# Changes to a minibinder against SkfH

The target is the thioredoxin-like protein SkfH from Bacillus subtilis.

Target sequence: MKDEQMLTEWPSHLPWLNQSQNDFTFPSDTYLLLYFWSMSCPNCHQLTDKVLQDIKDMNVKVIGVHVPYIEEEKSMEVVLTYALDRGLAIPIVLDQNYEIVTTCHVQGIPSFCLLSQYGQIITKTMGDVGWDKMLKKIAGL

Starting binder sequence: GEAERARLRALGERLFFLLLRQHRKENAGDPEFLGLSLASIFPVLRMKLERVIAGYSEAQRRVIQDAFYETYLAAQ

Backbone model:
């Protein structure tokens, strides 16, 4: 039985920072790494720097999926201010209604979801241990 | 009123512990999950709360959500 799922369309009406959903249509010219994080997640801050450093020369594009802890964290201005303060310039989609979280069956953050060029979910991992596993997977592409 | 607000706050507190127990049970077999802190799983608990309270008014949801978050902060 296949356990594959696909993200072939972005949920409509979600706000994006740094790029727009029009830049990420399927089929994609690269693999996509969905990085589920939050400004309220202490471990996510340090892990973000490691993720970006680890993959900088690999054929994968990172999209941050911001997952709010409270209603105020759904605000585009709040997340943008945080991203600017941290120098975080990757594309960020604000998952205000937990739609991408649901599609990818995310059970906690940080989480990582690797998409094929056609939007198929290749693998999903979570936590620091999950990043080590994901990096090995990406290196074998 | 005052009594309804107190009832909604109690609901938010109860839902936090119920959803936390449910979520941990659902993921008890996953070593990657077991390494996550409460802070790491909270936004998924918040997502589950949103589904459970969808039938309440916006004002009622706000009271429940605030108590839910306060309970999380106290549980850390």
């Amino acid at each position: 039985m296949k356990d594959e799922q696909m993200l072939t369309e972005w949920p409509s009406h979600l706000p994006w920072l740094n790029q727009s959903q029009n830049d990420f249509t399927f089929p994609s010219d690269t693999y996509l790494l969905l990085y589920f994080w939050s400004m309220s997640c202490p471990n996510c801050h340090q892990l973000t720097d490691k993720v970006l450093q680890d993959i900088k020369d690999m054929n994968v594009k990172v999209i941050g999926v911001h997952v709010p802890y409270i209603e105020e964290e759904k605000s585009m201005e709040v997340v943008l201010t945080y991203a600017l303060d941290r120098g975080l310039a990757i594309p960020i989609v604000l998952d205000q209604n937990y739609e991408i979280v649901t599609t990818c069956h995310v059970q906690g953050i940080p989480s990582f979801c690797l998409l094929s060029q056609y939007g198929q979910i290749i693998t999903k991992t979570m936590g620091d241990v999950g990043w080590d596993k994901m990096l090995k997977k990406i290196a074998g592409l | 009123g005052e009594a309804e607000r107190a009832r909604l706050r109690a609901l938010g507190e109860r839902l936090f512990f119920l959803l936390l127990r449910q979520h941990r049970k659902e993921n008890a077999g996953d070593p990657e999950f077991l390494g996550l802190s409460l802070a790491s799983i909270f936004p998924v608990l918040r997502m589950k709360l949103e589904r459970v309270i969808a039938g309440y008014s916006e004002a009622q949801r706000r009271v429940i959500q605030d108590a839910f978050y306060e309970t999380y902060l106290a549980a850390q």

All structures here are computed, and every effect on binding is predicted from them rather than measured.

## Round 1: glycine in place of Ser40

Binder Ser40, in helix 3, hydrogen-bonds to the backbone of target Ile109 through both its backbone and its side chain. Following the change to glycine, the binder is predicted to bind more strongly and becomes the template, the design on which further changes build. The bond between backbones survives, so the hydroxyl appears dispensable, and glycine may allow a closer fit.

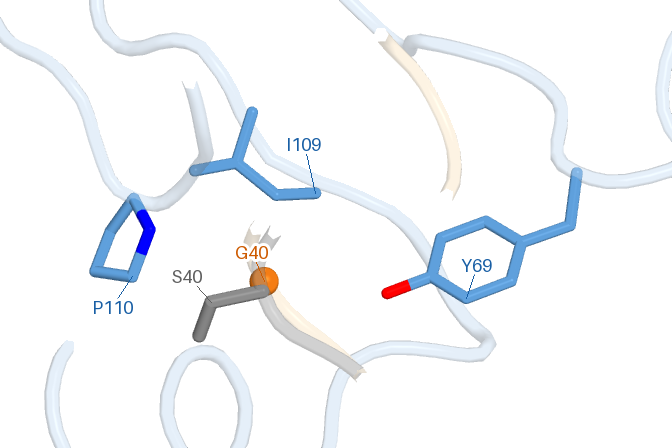
Glycine (orange) in place of binder Ser40 (gray), with target Tyr69, Ile109 and Pro110 (blue). Dashes in these pictures mark polar contacts in a single prediction; the text counts only contacts that most of the models share.

## Round 2: glutamate in place of Ala10, serine in place of Ala39

Binder Ala10 makes no lasting contact, while the Ala39 backbone hydrogen-bonds to target Tyr69. In terms of predicted binding, the pair is neither a gain nor a loss, and the template stays. Ser39 keeps that bond. Binder Ser37 gains a hydrogen bond to target Asn43, perhaps offsetting the lost salt bridge between binder Arg62 and target Glu72.

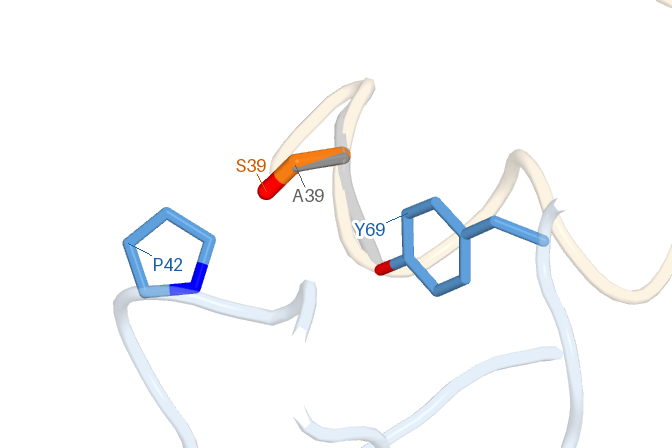
Serine in place of binder Ala39, with target Pro42 and Tyr69.

## Round 3: isoleucine, alanine, valine and aspartate in place of His23, Gly35, Ile41 and Glu50

Binder His23, in helix 1, rests against target Gln107 and hydrogen-bonds to its backbone. Gly35 has no stable partner, Ile41 grazes target Gly108, and Glu50 sits near the like-charged target Glu71. With all four changes, affinity is expected to hold steady, so none is kept. Ile23 only brushes Gln107, while Asp50 avoids Glu71, and these effects may cancel.

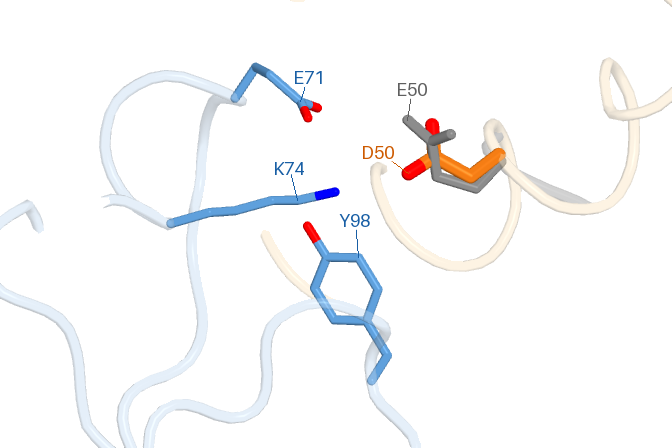
Aspartate in place of binder Glu50, with target Glu71, Lys74 and Tyr98.

## Round 4: valine in place of Ile41

Binder Ile41, in helix 3, just reaches target Gly108. Valine alone leaves the modelled complex about as stable as before, and the template stands. Its contact is equally faint, suggesting that the extra carbon of isoleucine contributes little.

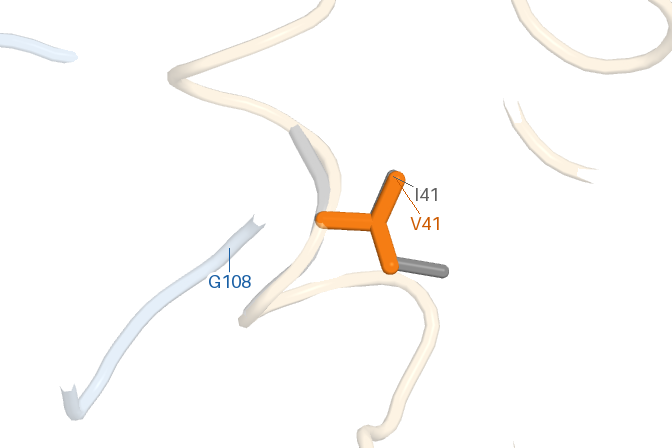
Valine in place of binder Ile41, with target Gly108.

## Round 5: serine, methionine, proline and alanine in place of Gly40, Phe42, Glu58 and Val63

Binder Gly40 bonds to the backbone of target Ile109, and Phe42 lies against target Tyr69. Glu58 and Val63, in helix 4, make no lasting contact. The changes render the binder no more or less sticky in the prediction and are dropped. Ser40 regains its side-chain bond and Met42 still meets Tyr69. The accompanying changes may mask the cost of serine implied by round 1.

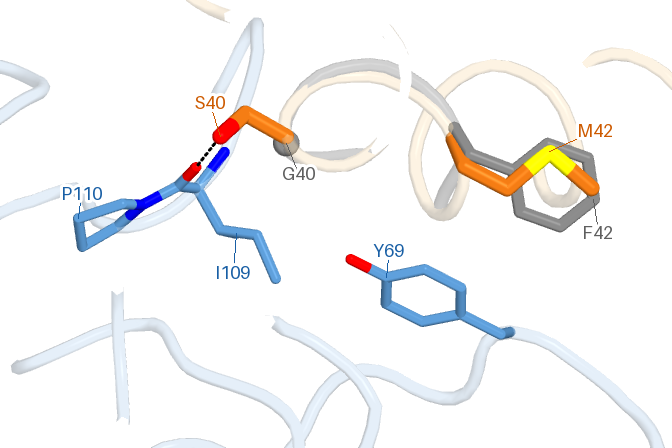
Serine and methionine in place of binder Gly40 and Phe42, with target Tyr69, Ile109 and Pro110.

## Round 6: isoleucine in place of both His23 and Val63

Binder His23 holds target Gln107, whereas Val63 has no regular target partner. With both replaced, binding drops, according to the model, and the template is retained. Ile23 loses the hydrogen bond and most of the packing. That may contribute, but round 3 tolerates the same loss, so Ile63 could share responsibility.

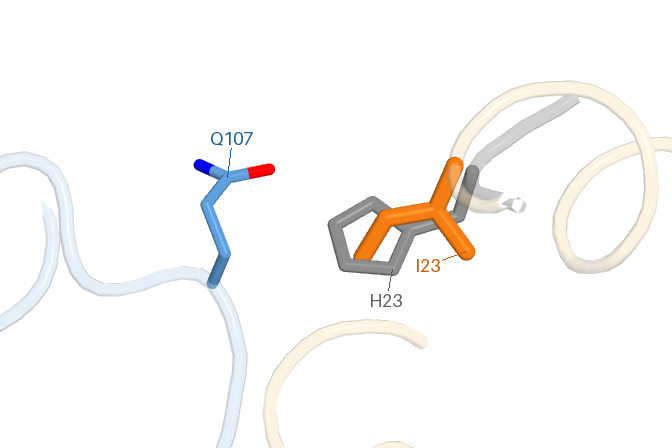
Isoleucine in place of binder His23, with target Gln107.

## Round 7: tryptophan in place of Phe33

Binder Phe33, in helix 2, nestles against target Gln107 and Met126. Following the change, predicted binding is about as strong as before, and phenylalanine stays. Trp33 keeps both contacts and adds a hydrogen bond to the Gln107 backbone, which may merely replace a bond to water.

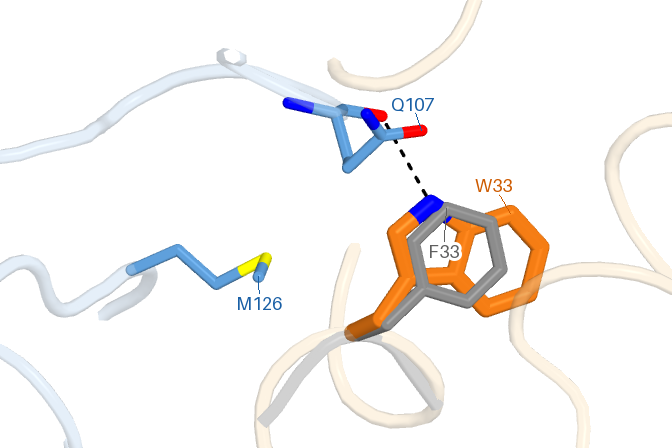
Tryptophan in place of binder Phe33, with target Gln107 and Met126.

## Round 8: valine in place of Pro43, arginine in place of Gln65

Binder Pro43, in helix 3, covers target Val67, Tyr69 and Ile109, while Gln65, in helix 4, skims target Glu71. For computed binding, the pair is an improvement, and both enter the template. Val43 covers the same hydrophobic patch and may suit the helix better than proline. Arg65 packs against Glu71 and forms a salt bridge with it, as binder Arg62 loses its bridge to target Glu72. Either change could explain the gain.

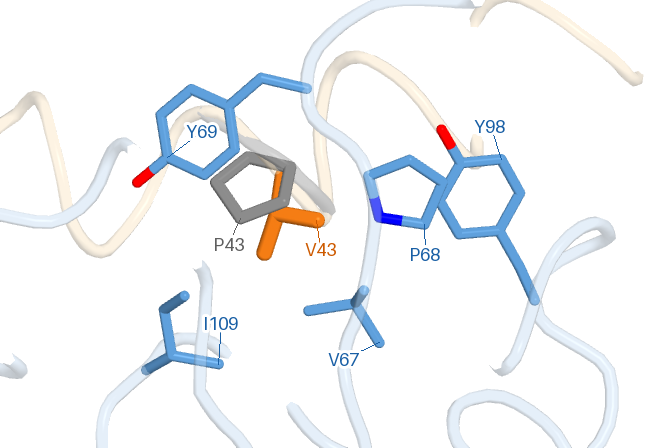
Valine in place of binder Pro43, with target Val67, Tyr69, Tyr98 and Ile109.

## Round 9: tryptophan in place of Glu32

Binder Glu32, in helix 2, engages three target residues: it leans on Thr125, hydrogen-bonds to the Met126 backbone and forms a salt bridge with Lys133. Should the binder carry tryptophan here, its affinity is expected to fall sharply, so glutamate remains. Trp32 touches only target Val129, and binder Met47 loses target Val101. Bulk apparently cannot replace this polar network.

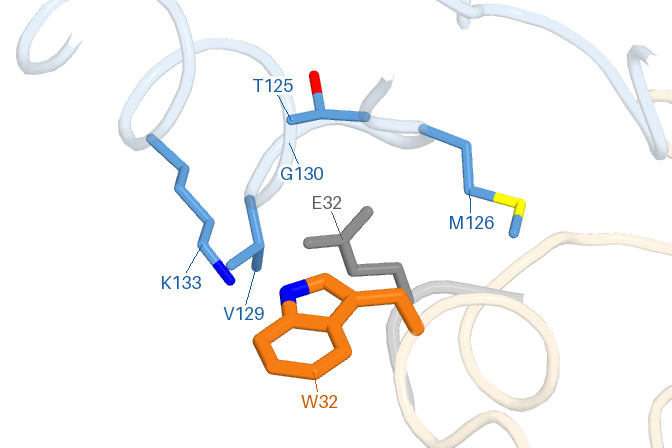
Tryptophan in place of binder Glu32, with target Thr125, Met126, Val129 and Lys133.

## Round 10: tyrosine in place of both His23 and Ser37

Binder His23 contacts target Gln107, while Ser37, in a binder loop, has no steady partner. The pair greatly destabilizes the modelled complex and is discarded. Tyr23 keeps the bond to the Gln107 backbone but not the packing, and Tyr37 grazes target Asn43. Binder Asn27 releases Gln107, and binder Glu32 slips off target Thr125. Either large ring may be displacing its neighbours.

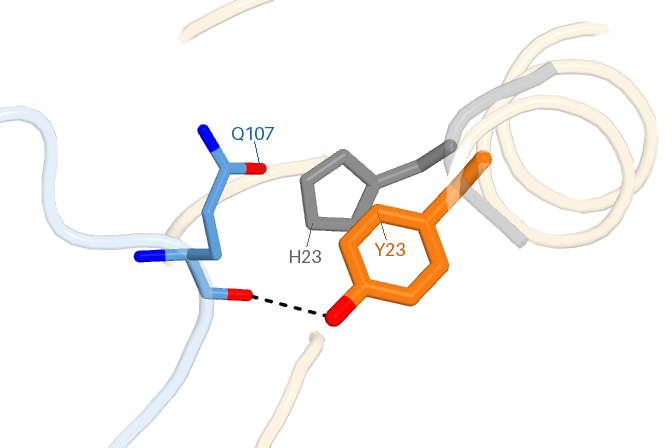
Tyrosine in place of binder His23, with target Gln107.

## Round 11: histidine in place of Arg65

Binder Arg65 lies against target Glu71 and pairs with its charge. Histidine renders the binder less sticky in the prediction and is not adopted. Shorter and mostly uncharged, it makes no lasting contact, and binder Arg46 also loses its bond to the backbone of target Tyr69. Losing a salt bridge without a replacement probably contributes.

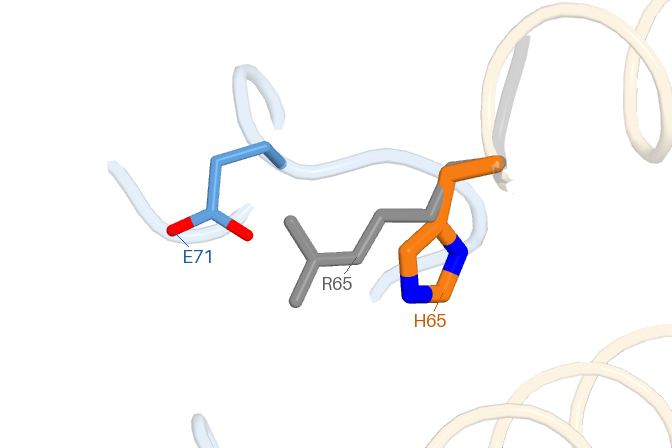
Histidine in place of binder Arg65, with target Glu71.

## Round 12: proline in place of Val43, aspartate in place of Glu50

Binder Val43 sits on target Val67, Tyr69 and Ile109, and binder Glu50 lies near target Glu71. With both changes, modelled binding drops, leaving the template as it is. Pro43 touches the same residues, Asp50 remains near the like charge, and binder Arg65 stops packing against Glu71. Together with round 8, this suggests a preference for valine, though neither round isolates it.

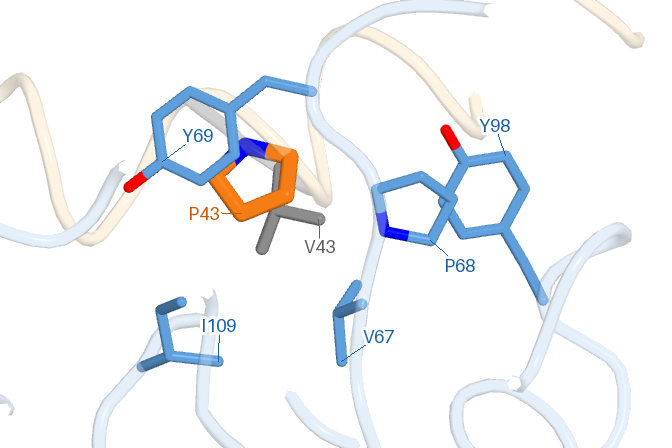
Proline in place of binder Val43, with target Val67, Tyr69, Tyr98 and Ile109.

## Round 13: glutamate in place of Pro31 and Val52, arginine in place of Lys48, glutamine in place of Arg65

Of these binder residues, only Arg65 consistently touches the target, at Glu71. Following the four changes, the binder is predicted to bind slightly more strongly and becomes the template. Gln65 hardly reaches Glu71, but binder Arg62 regains its salt bridge to target Glu72, a possible compensation absent with histidine. The other three new residues make no steady contact, so the contacts leave the small gain unexplained.

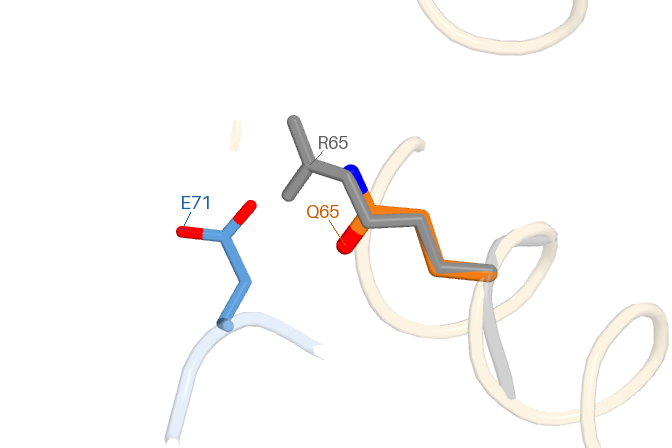
Glutamine in place of binder Arg65, with target Glu71.

## Round 14: alanine in place of His23

Binder His23 again offers target Gln107 packing and a hydrogen bond. In predicted binding, alanine is neither a gain nor a loss, and histidine stays. Ala23 and binder Asn27 both lose Gln107, but binder Arg48 now hydrogen-bonds to it, perhaps making up the difference.

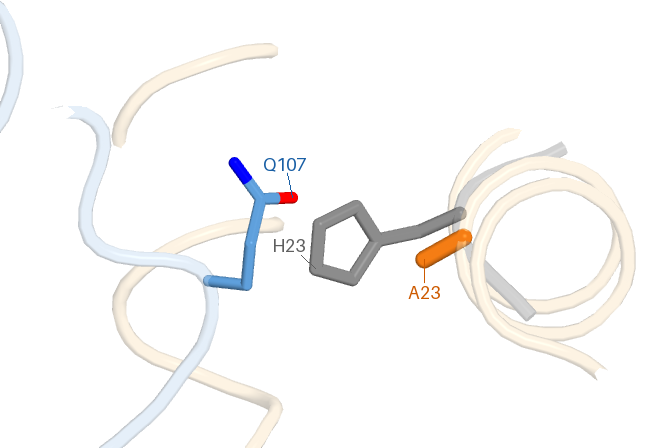
Alanine in place of binder His23, with target Gln107.

## Round 15: tyrosine, glutamine, arginine and asparagine in place of Glu32, Leu36, Met47 and Gln65

Binder Glu32 holds target Thr125, Met126 and Lys133. Binder Leu36 rests on target Gly108 and Met126, Met47 meets target Tyr98 and Val101, and Gln65 brushes target Glu71. Should the binder carry all four changes, its predicted affinity falls steeply, so none is kept. The binder cannot be placed reliably, leaving its new contacts unknown. Removing a charged anchor while making two hydrophobic contacts polar is a plausible cause.

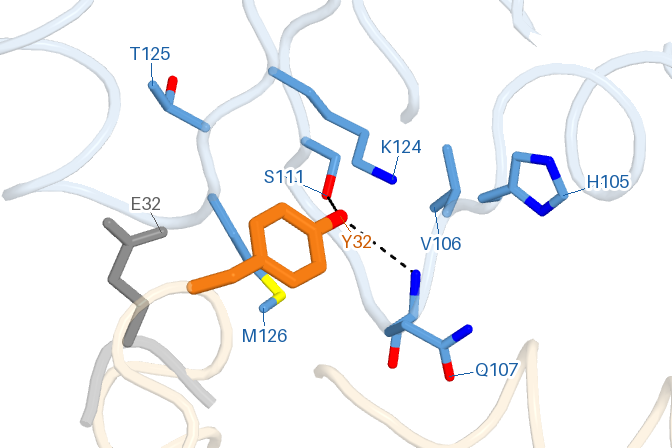
Tyrosine in place of binder Glu32, with the old binder laid onto the new pose beside target Gln107, Thr125 and Met126.

## The resulting design

The best design is the template from round 13, predicted to bind far better than the start, with a confidently modelled interface. It carries Glu31, Gly40, Val43, Arg48 and Glu52.

Final binder sequence: GEAERARLRALGERLFFLLLRQHRKENAGDEEFLGLSLAGIFVVLRMRLEREIAGYSEAQRRVIQDAFYETYLAAQ

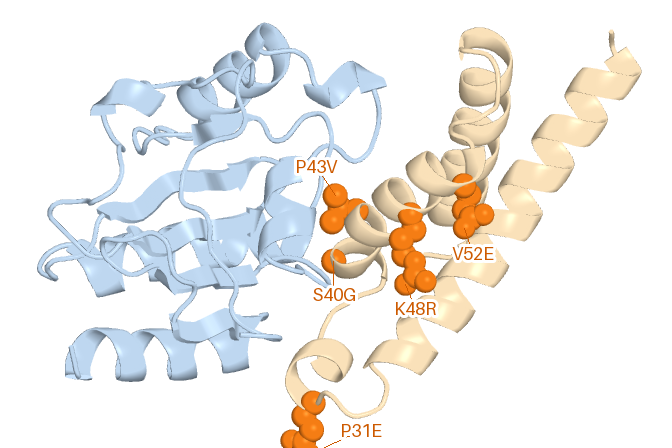
The final complex, with the target pale blue, the binder pale orange and side chains that differ from the start as orange spheres.

## What SkfH wants from a binder

The predictions favor glutamate at binder position 32, facing target Lys133 and the Met126 backbone, and glycine at 40, against target Ile109. Valine probably suits position 43, over target Val67, Tyr69 and Ile109. Hydrophobic side chains at binder positions 33, 36, 42 and 47 supply further packing. Positive charge appears to suit target Glu71 and Glu72, supplied by binder Arg46 together with Arg62 or Arg65. Target Gln107 accepts different polar partners, so binder His23 is not always needed.

The predictions disfavor a bulky aromatic at binder position 32, tyrosines at 23 and 37 together, and giving up the helix 4 salt bridge without a replacement. Polar residues at 36 and 47 are suspect too, though tested only alongside other changes.